# Engineering a nanobody against HxsD

The target was the His-Xaa-Ser system protein HxsD from Alteromonadales.

Target sequence: MNGIKIRDISNTEVVVIDTNMYSLAEVQASAYLYTEFASFNFKSEKDSIAVEIVSFPNSDLRADDISHLFKNQLFMESLRTTISKKTEIERNLILAYAFSNTPLVG

Starting nanobody sequence: EVQLVESGGGLVQTGGSLRLSCTASGSDFDVIVMGWYRQVPGTQYELVAGITFWGTTTYEDSVKGRFTISRDNAKNTLYLQMNSLKPEDTGMYYCAGLTVEEEDDSWGQGTQVTVSS

A model of the two together, with the target as the first chain:
Amino acid sequence: MNGIKIRDISNTEVVVIDTNMYSLAEVQASAYLYTEFASFNFKSEKDSIAVEIVSFPNSDLRADDISHLFKNQLFMESLRTTISKKTEIERNLILAYAFSNTPLVG
Amino acid sequence: EVQLVESGGGLVQTGGSLRLSCTASGSDFDVIVMGWYRQVPGTQYELVAGITFWGTTTYEDSVKGRFTISRDNAKNTLYLQMNSLKPEDTGMYYCAGLTVEEEDDSWGQGTQVTVSS
């Protein structure tokens, strides 16, 4: 067929997210930023989440614009998660070192 | 890969009605978006109506108010109720569907709809 795709409806986009790459928490956090402009519906599959994005009639942003912004935000949320985990480890090491230099029994 | 089988096409007079059906099978995944395309010979395919797993619908402007798309997710079946048919609605109607595993829509074989004046 000529490459026409049914997912490309003017006020609706359906995006598939690989859950081996992104967590549900990251997907939800990314969608949250755009709930002023669109409604979001989710369907879990084995290794993916299907996300329906429906832009509101009064929104300045179309669903395809929102889908691109959402995907970019999803990448940023995954980076935030990675940095947070690394920083937590480093912070715990600093606290452990501080306790080793402080007399607890006196 | 999802397999789609259409039925319900035929010849009908102007002002008449037809109901198209399409059953999806052969995939372990639900069909997350389904729709109907049509082609008048020698023209581009056009999206007639689409529906998502969650029930969000869209319609081509020329069919709004006359056609109704619906789906039964438990049966993986898509329907198109076509009322107040016009000769301009004549064409080959294709069911299309998409699962999470696929980059492109899967299409059925098509069913002919002919509306006589």

All structures and binding effects described here were computed, and none was measured.

## 1. I32Y + V33F

The mutant I32Y + V33F was a poorer predicted binder than the starting nanobody, which remained the working design. In CDR1, I32 had rested against target A50, and tyrosine added contacts with target V14 and V16 and a hydrogen bond to target E45. However, F33 lost valine's contacts with target I6 and V14, and the nanobody shifted. The two rings together were probably too bulky for the original fit.

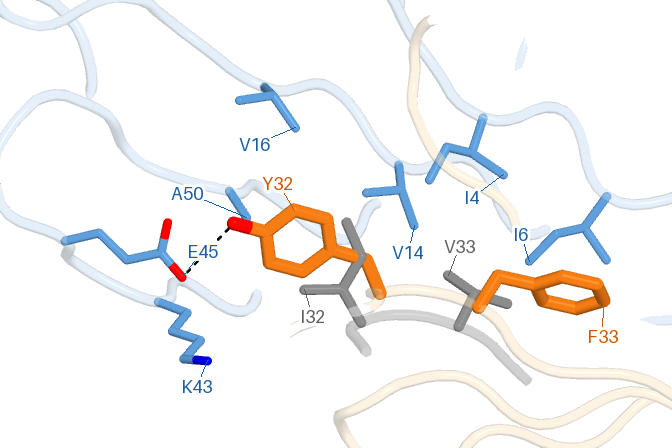
I32Y + V33F near target I6, V14, V16, E45 and A50, with old side chains gray, new ones orange and target residues blue. Dashes in these pictures mark polar contacts in a single prediction; the text counts only contacts that most of the models share.

## 2. I32T + W54Y

With I32T + W54Y, the nanobody was far less likely to bind, by the model. In CDR2, W54 had lain across target N41, F42, K43, A50 and E52, while binder I32 also touched target A50. Both mutations reduced the nonpolar surface available to these strands, a plausible cause, although the mutant could not be placed reliably.

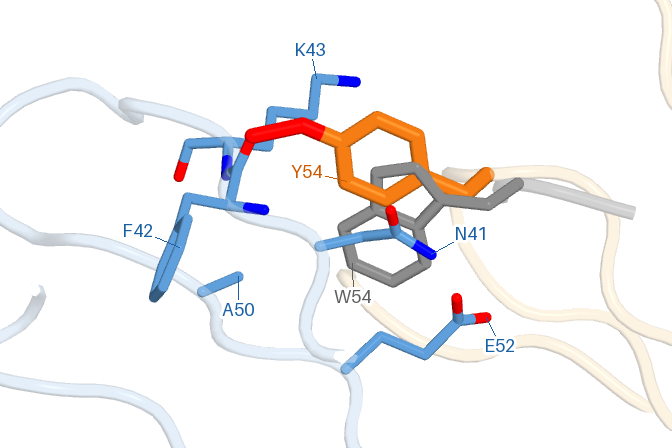
W54Y with target N41, F42, K43, A50 and E52.

## 3. F29I + G35R

F29I + G35R was predicted to weaken binding. Isoleucine lost the contact that the F29 ring in CDR1 had made with target E45. Binder G35 had grazed target I6, whereas arginine only brushed target T12. The nanobody moved, and its V33 and Y37 left target I6, suggesting that a long, charged residue fitted poorly near this nonpolar side chain.

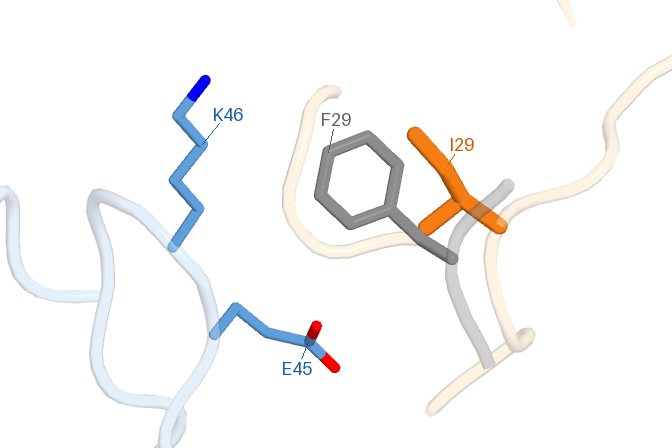
F29I with target E45 and K46.

## 4. D30E + D104L

The modelled interface deteriorated with D30E + D104L. Binder D30 had formed a salt bridge with target K43. The longer glutamate still touched that lysine and gained a backbone hydrogen bond to target E45, but lost the bridge. In CDR3, leucine removed the salt bridge from D104 to target K5. Either lost charge pair could explain the decline.

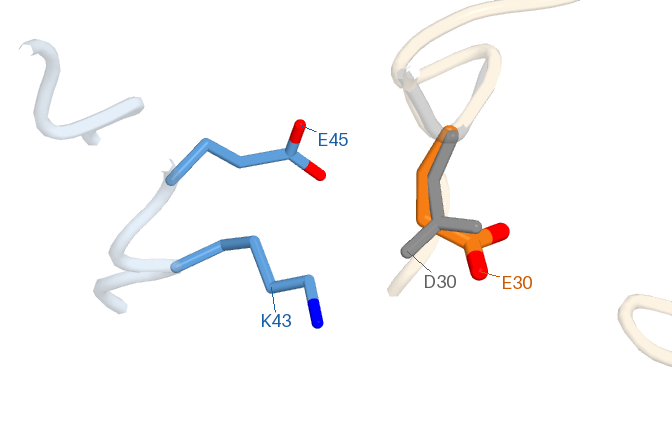
D30E beside target K43 and E45.

## 5. G50S + F53W

G50S + F53W was predicted to strengthen binding and became the working design. In CDR2, serine brought position 50 into light contact with target I6, and tryptophan lay against target K43 as phenylalanine had. The larger ring may have covered the lysine's hydrocarbon stem better, but the contacts changed too little to assign credit.

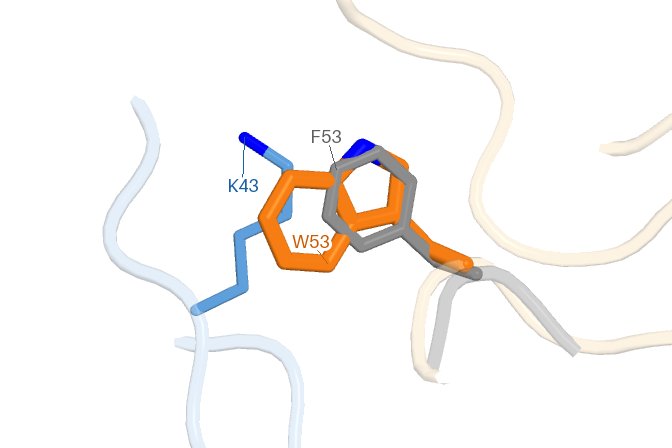
F53W beside target K43.

## 6. M34Y + L98W

M34Y + L98W gave a better predicted binder, and both mutations were carried forward. In CDR3, L98 had only skimmed target I6, whereas tryptophan settled against target I6, R7, V14 and V16. Its broad ring seemed well suited to this largely nonpolar patch spanning loop and strand. Binder position 34 grazed target I6 before and after, although an indirect contribution from tyrosine remained possible.

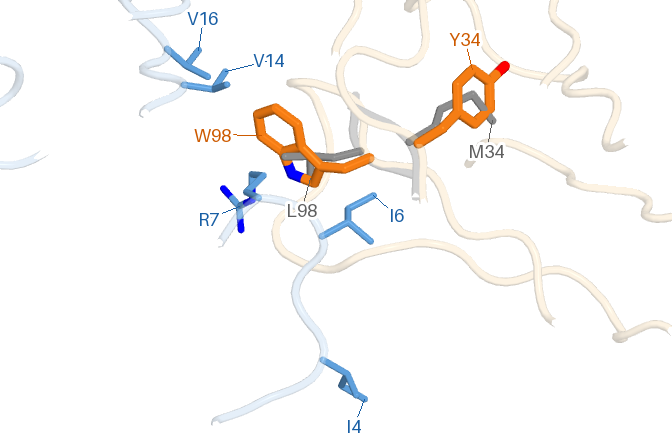
M34Y + L98W with target I4, I6, R7, V14 and V16.

## 7. F29Y + W54H

F29Y + W54H was predicted to be very harmful. Histidine touched and hydrogen-bonded to target N41 but lost tryptophan's other contacts, including a hydrogen bond to the backbone of target F42. Binder W53 took up contacts with target F42, A50 and V51, apparently without compensating. In CDR1, Y29 kept only a trace of phenylalanine's contact with target E45 and K46.

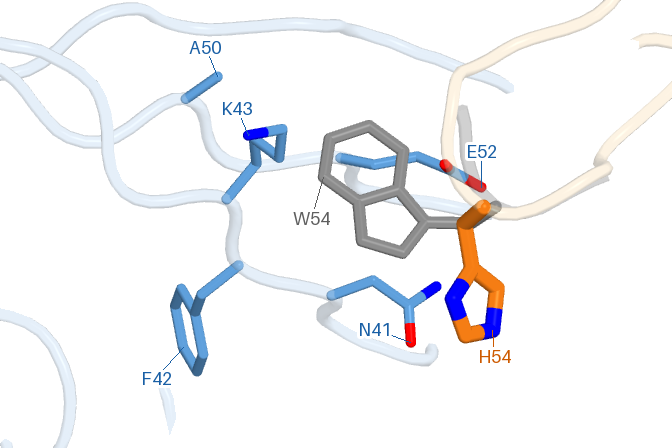
W54H with target N41, F42, K43, A50 and E52.

## 8. D30N + W54R

The mutant D30N + W54R was a much poorer predicted binder. Neutral N30 gave up the salt bridge to target K43 and the backbone hydrogen bond to target E45. Arginine reached target N41 and E52 but no longer covered target F42, K43 or A50. A positive charge near target E52 thus seemed a poor substitute for a flat aromatic surface.

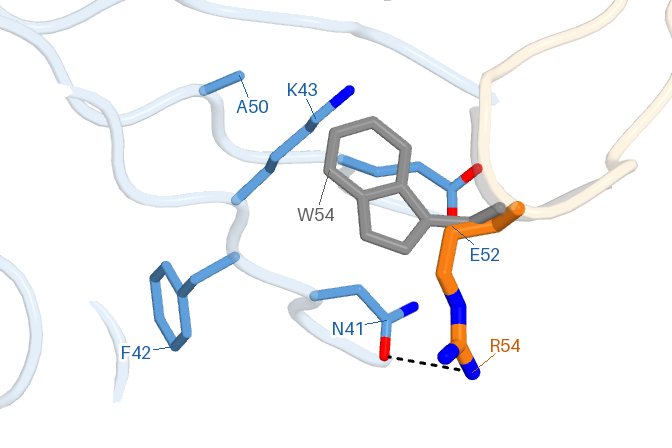
W54R near target N41, F42, K43, A50 and E52.

## 9. W53Y + W54N

By the model, W53Y + W54N made binding far less likely. The neighbouring tryptophans had both touched target K43, with binder W54 also covering the surrounding strands. The smaller, more polar replacements probably offered too little surface, but the predicted complex was too uncertain to show their contacts.

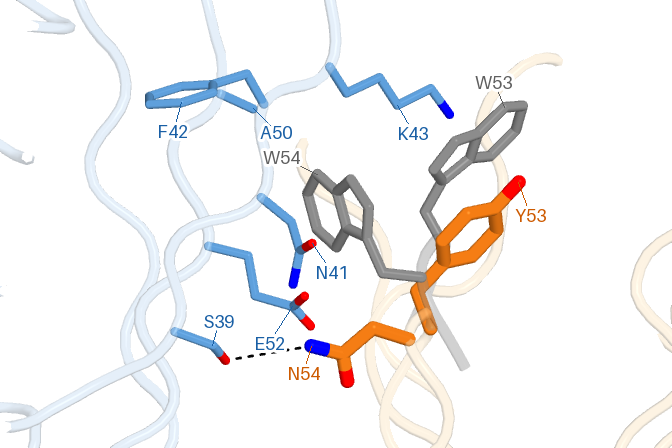
W53Y + W54N with target S39, N41, F42, K43, A50 and E52.

## 10. D30L + G35P

D30L + G35P was predicted to be harmful. Leucine lay against target K43 and E45 and removed a like-charge encounter with the latter, but sacrificed aspartate's salt bridge and backbone hydrogen bond. Proline, which grazed target R7 where glycine had grazed target I6, may have strained the binder's backbone. The nanobody shifted, and its F29 left target E45 and K46.

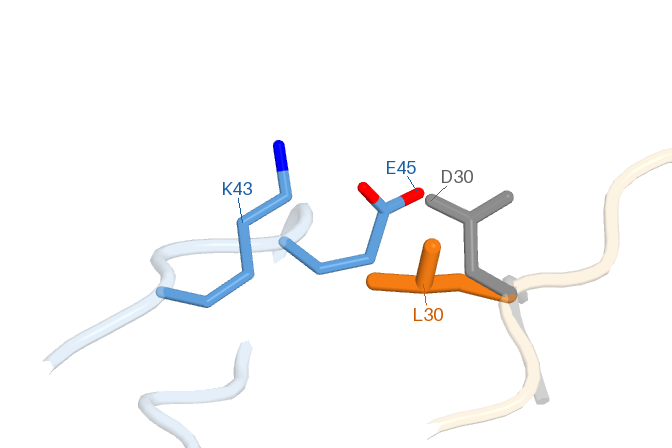
D30L beside target K43 and E45.

## 11. T56V + T58E

The modelled interface improved with T56V + T58E, which became the working design. In CDR2, V56 traded threonine's hydrogen bond to target E52 and contact with target T12 for packing against that glutamate. Binder E58 kept the contact with target I9 and added hydrogen bonds to target S10, including its backbone. Glutamate's greater reach plausibly helped secure this loop, though neither mutation was tested alone. Elsewhere, binder L47 met target I6, and binder D104 regained its salt bridge with target K5.

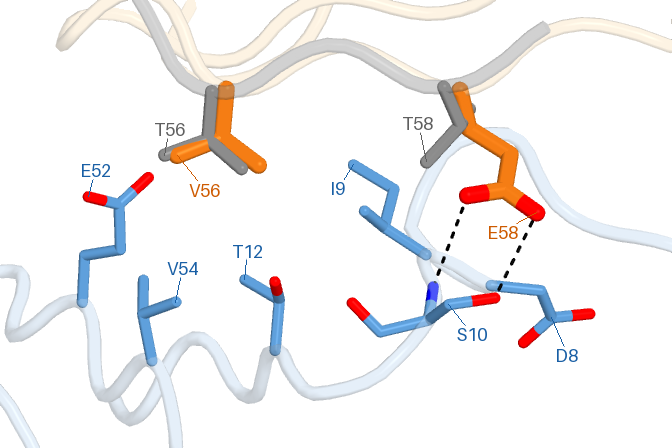
T56V + T58E with target I9, S10, T12 and E52.

## 12. V33M + V100T

V33M + V100T was predicted to weaken binding sharply. Methionine kept valine's contacts with target I6 and R7 and added target V14, while T100 in CDR3 retained target V16 but lost target E45. Hydrogen bonds from binder D30 to target E45 and binder Y37 to target I4 also disappeared. The modest local changes did not fully explain so large a decline.

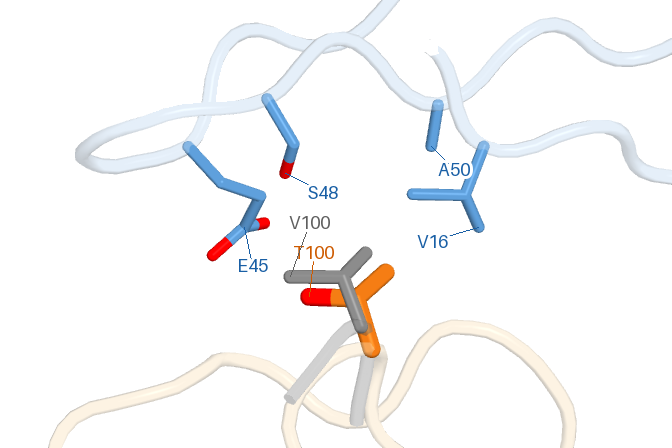
V100T with target V16, E45, S48 and A50.

## 13. Y34M + W54S

Y34M + W54S produced a far poorer predicted binder. Restoring methionine left the faint contact with target I6 unchanged. Serine touched target N41 and hydrogen-bonded to target E52 but lost target F42, K43 and A50, and binder I32 also left the last two. Losing the large ring was the likelier cause.

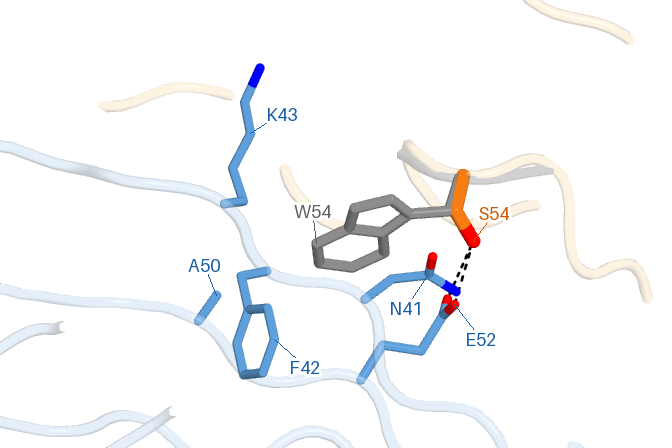
W54S with target N41, F42, K43, A50 and E52.

## 14. W53Q + G97D

The mutant W53Q + G97D was much less likely to bind, by the model, and no dependable arrangement of the complex emerged. Glutamine removed the ring that had rested on target K43. Aspartate replaced a CDR3 glycine close to target I6, where added bulk and charge may have been hard to accommodate.

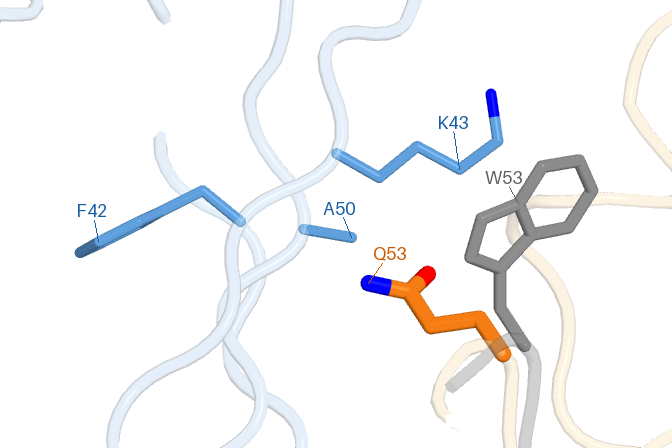
W53Q, overlaid on the working design's pose, with target F42, K43 and A50.

## 15. S50G + W98L

The modelled interface deteriorated greatly with the double reversion S50G + W98L. In the working design, S50 touched target I6 and hydrogen-bonded to its backbone, whereas glycine hardly reached it. Leucine lost all of tryptophan's contacts with target I6, R7, V14 and V16, and the nanobody shifted. This supported the value of binder S50 and W98 as a pair without separating them.

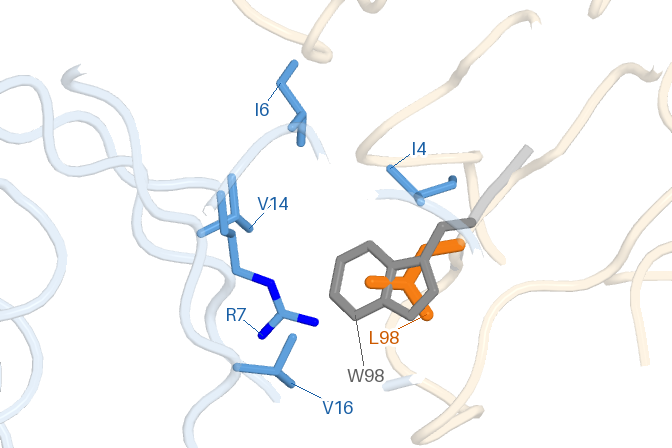
W98L with target I4, I6, R7, V14 and V16.

## 16. V33W + W54T

V33W + W54T was predicted to be severely harmful. Tryptophan may have crowded the space where binder V33 had met target I6 and R7, while threonine was probably too small to cover the strands as binder W54 had. The mutant's placement was too uncertain to confirm either idea.

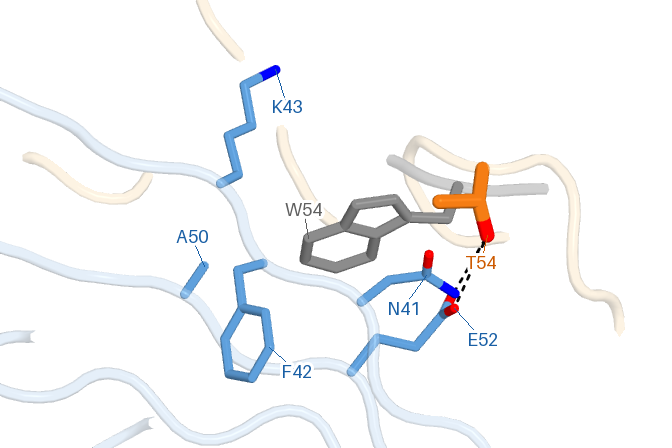
W54T near target N41, F42, K43, A50 and E52.

## The final design and what HxsD favored

The best design was mutant 11, carrying M34Y + G50S + F53W + T56V + T58E + L98W. It was a far better predicted binder than the starting nanobody, with a confidently modelled interface.

Final sequence: EVQLVESGGGLVQTGGSLRLSCTASGSDFDVIVYGWYRQVPGTQYELVASITWWGVTEYEDSVKGRFTISRDNAKNTLYLQMNSLKPEDTGMYYCAGWTVEEEDDSWGQGTQVTVSS

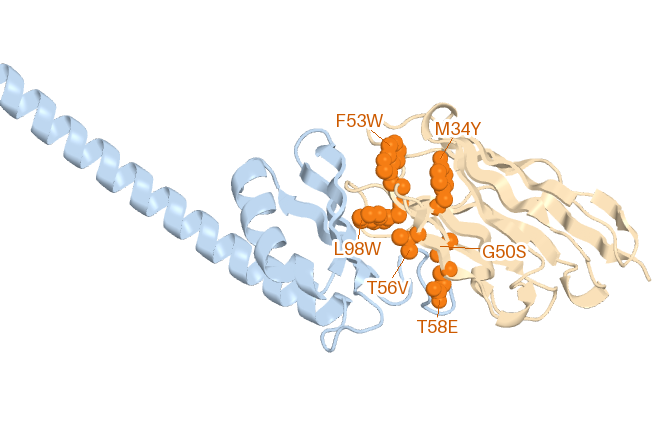
The final complex, with the target pale blue, the binder pale orange and side chains that differ from the start as orange spheres.

The predictions favored large aromatic side chains on two target patches. Binder W54, flanked by W53, covered the strands around target K43 and A50, while binder W98 covered target I6, R7, V14 and V16. Compact nonpolar residues suited binder positions 32, 33, 56 and 100, and phenylalanine suited position 29. Favored polar residues had specific partners: binder D30 and D104 paired with target K43 and K5, and binder S50 and E58 hydrogen-bonded to the target loop at I6 and S10.

Because mutations came in pairs, these individual preferences remained inferences. The clearest change to avoid was replacing binder W54, since every such mutant was a far poorer predicted binder. The predictions also disfavored breaking the salt bridges, enlarging binder V33, and placing charged or rigid residues at binder G35 or a charge at binder G97.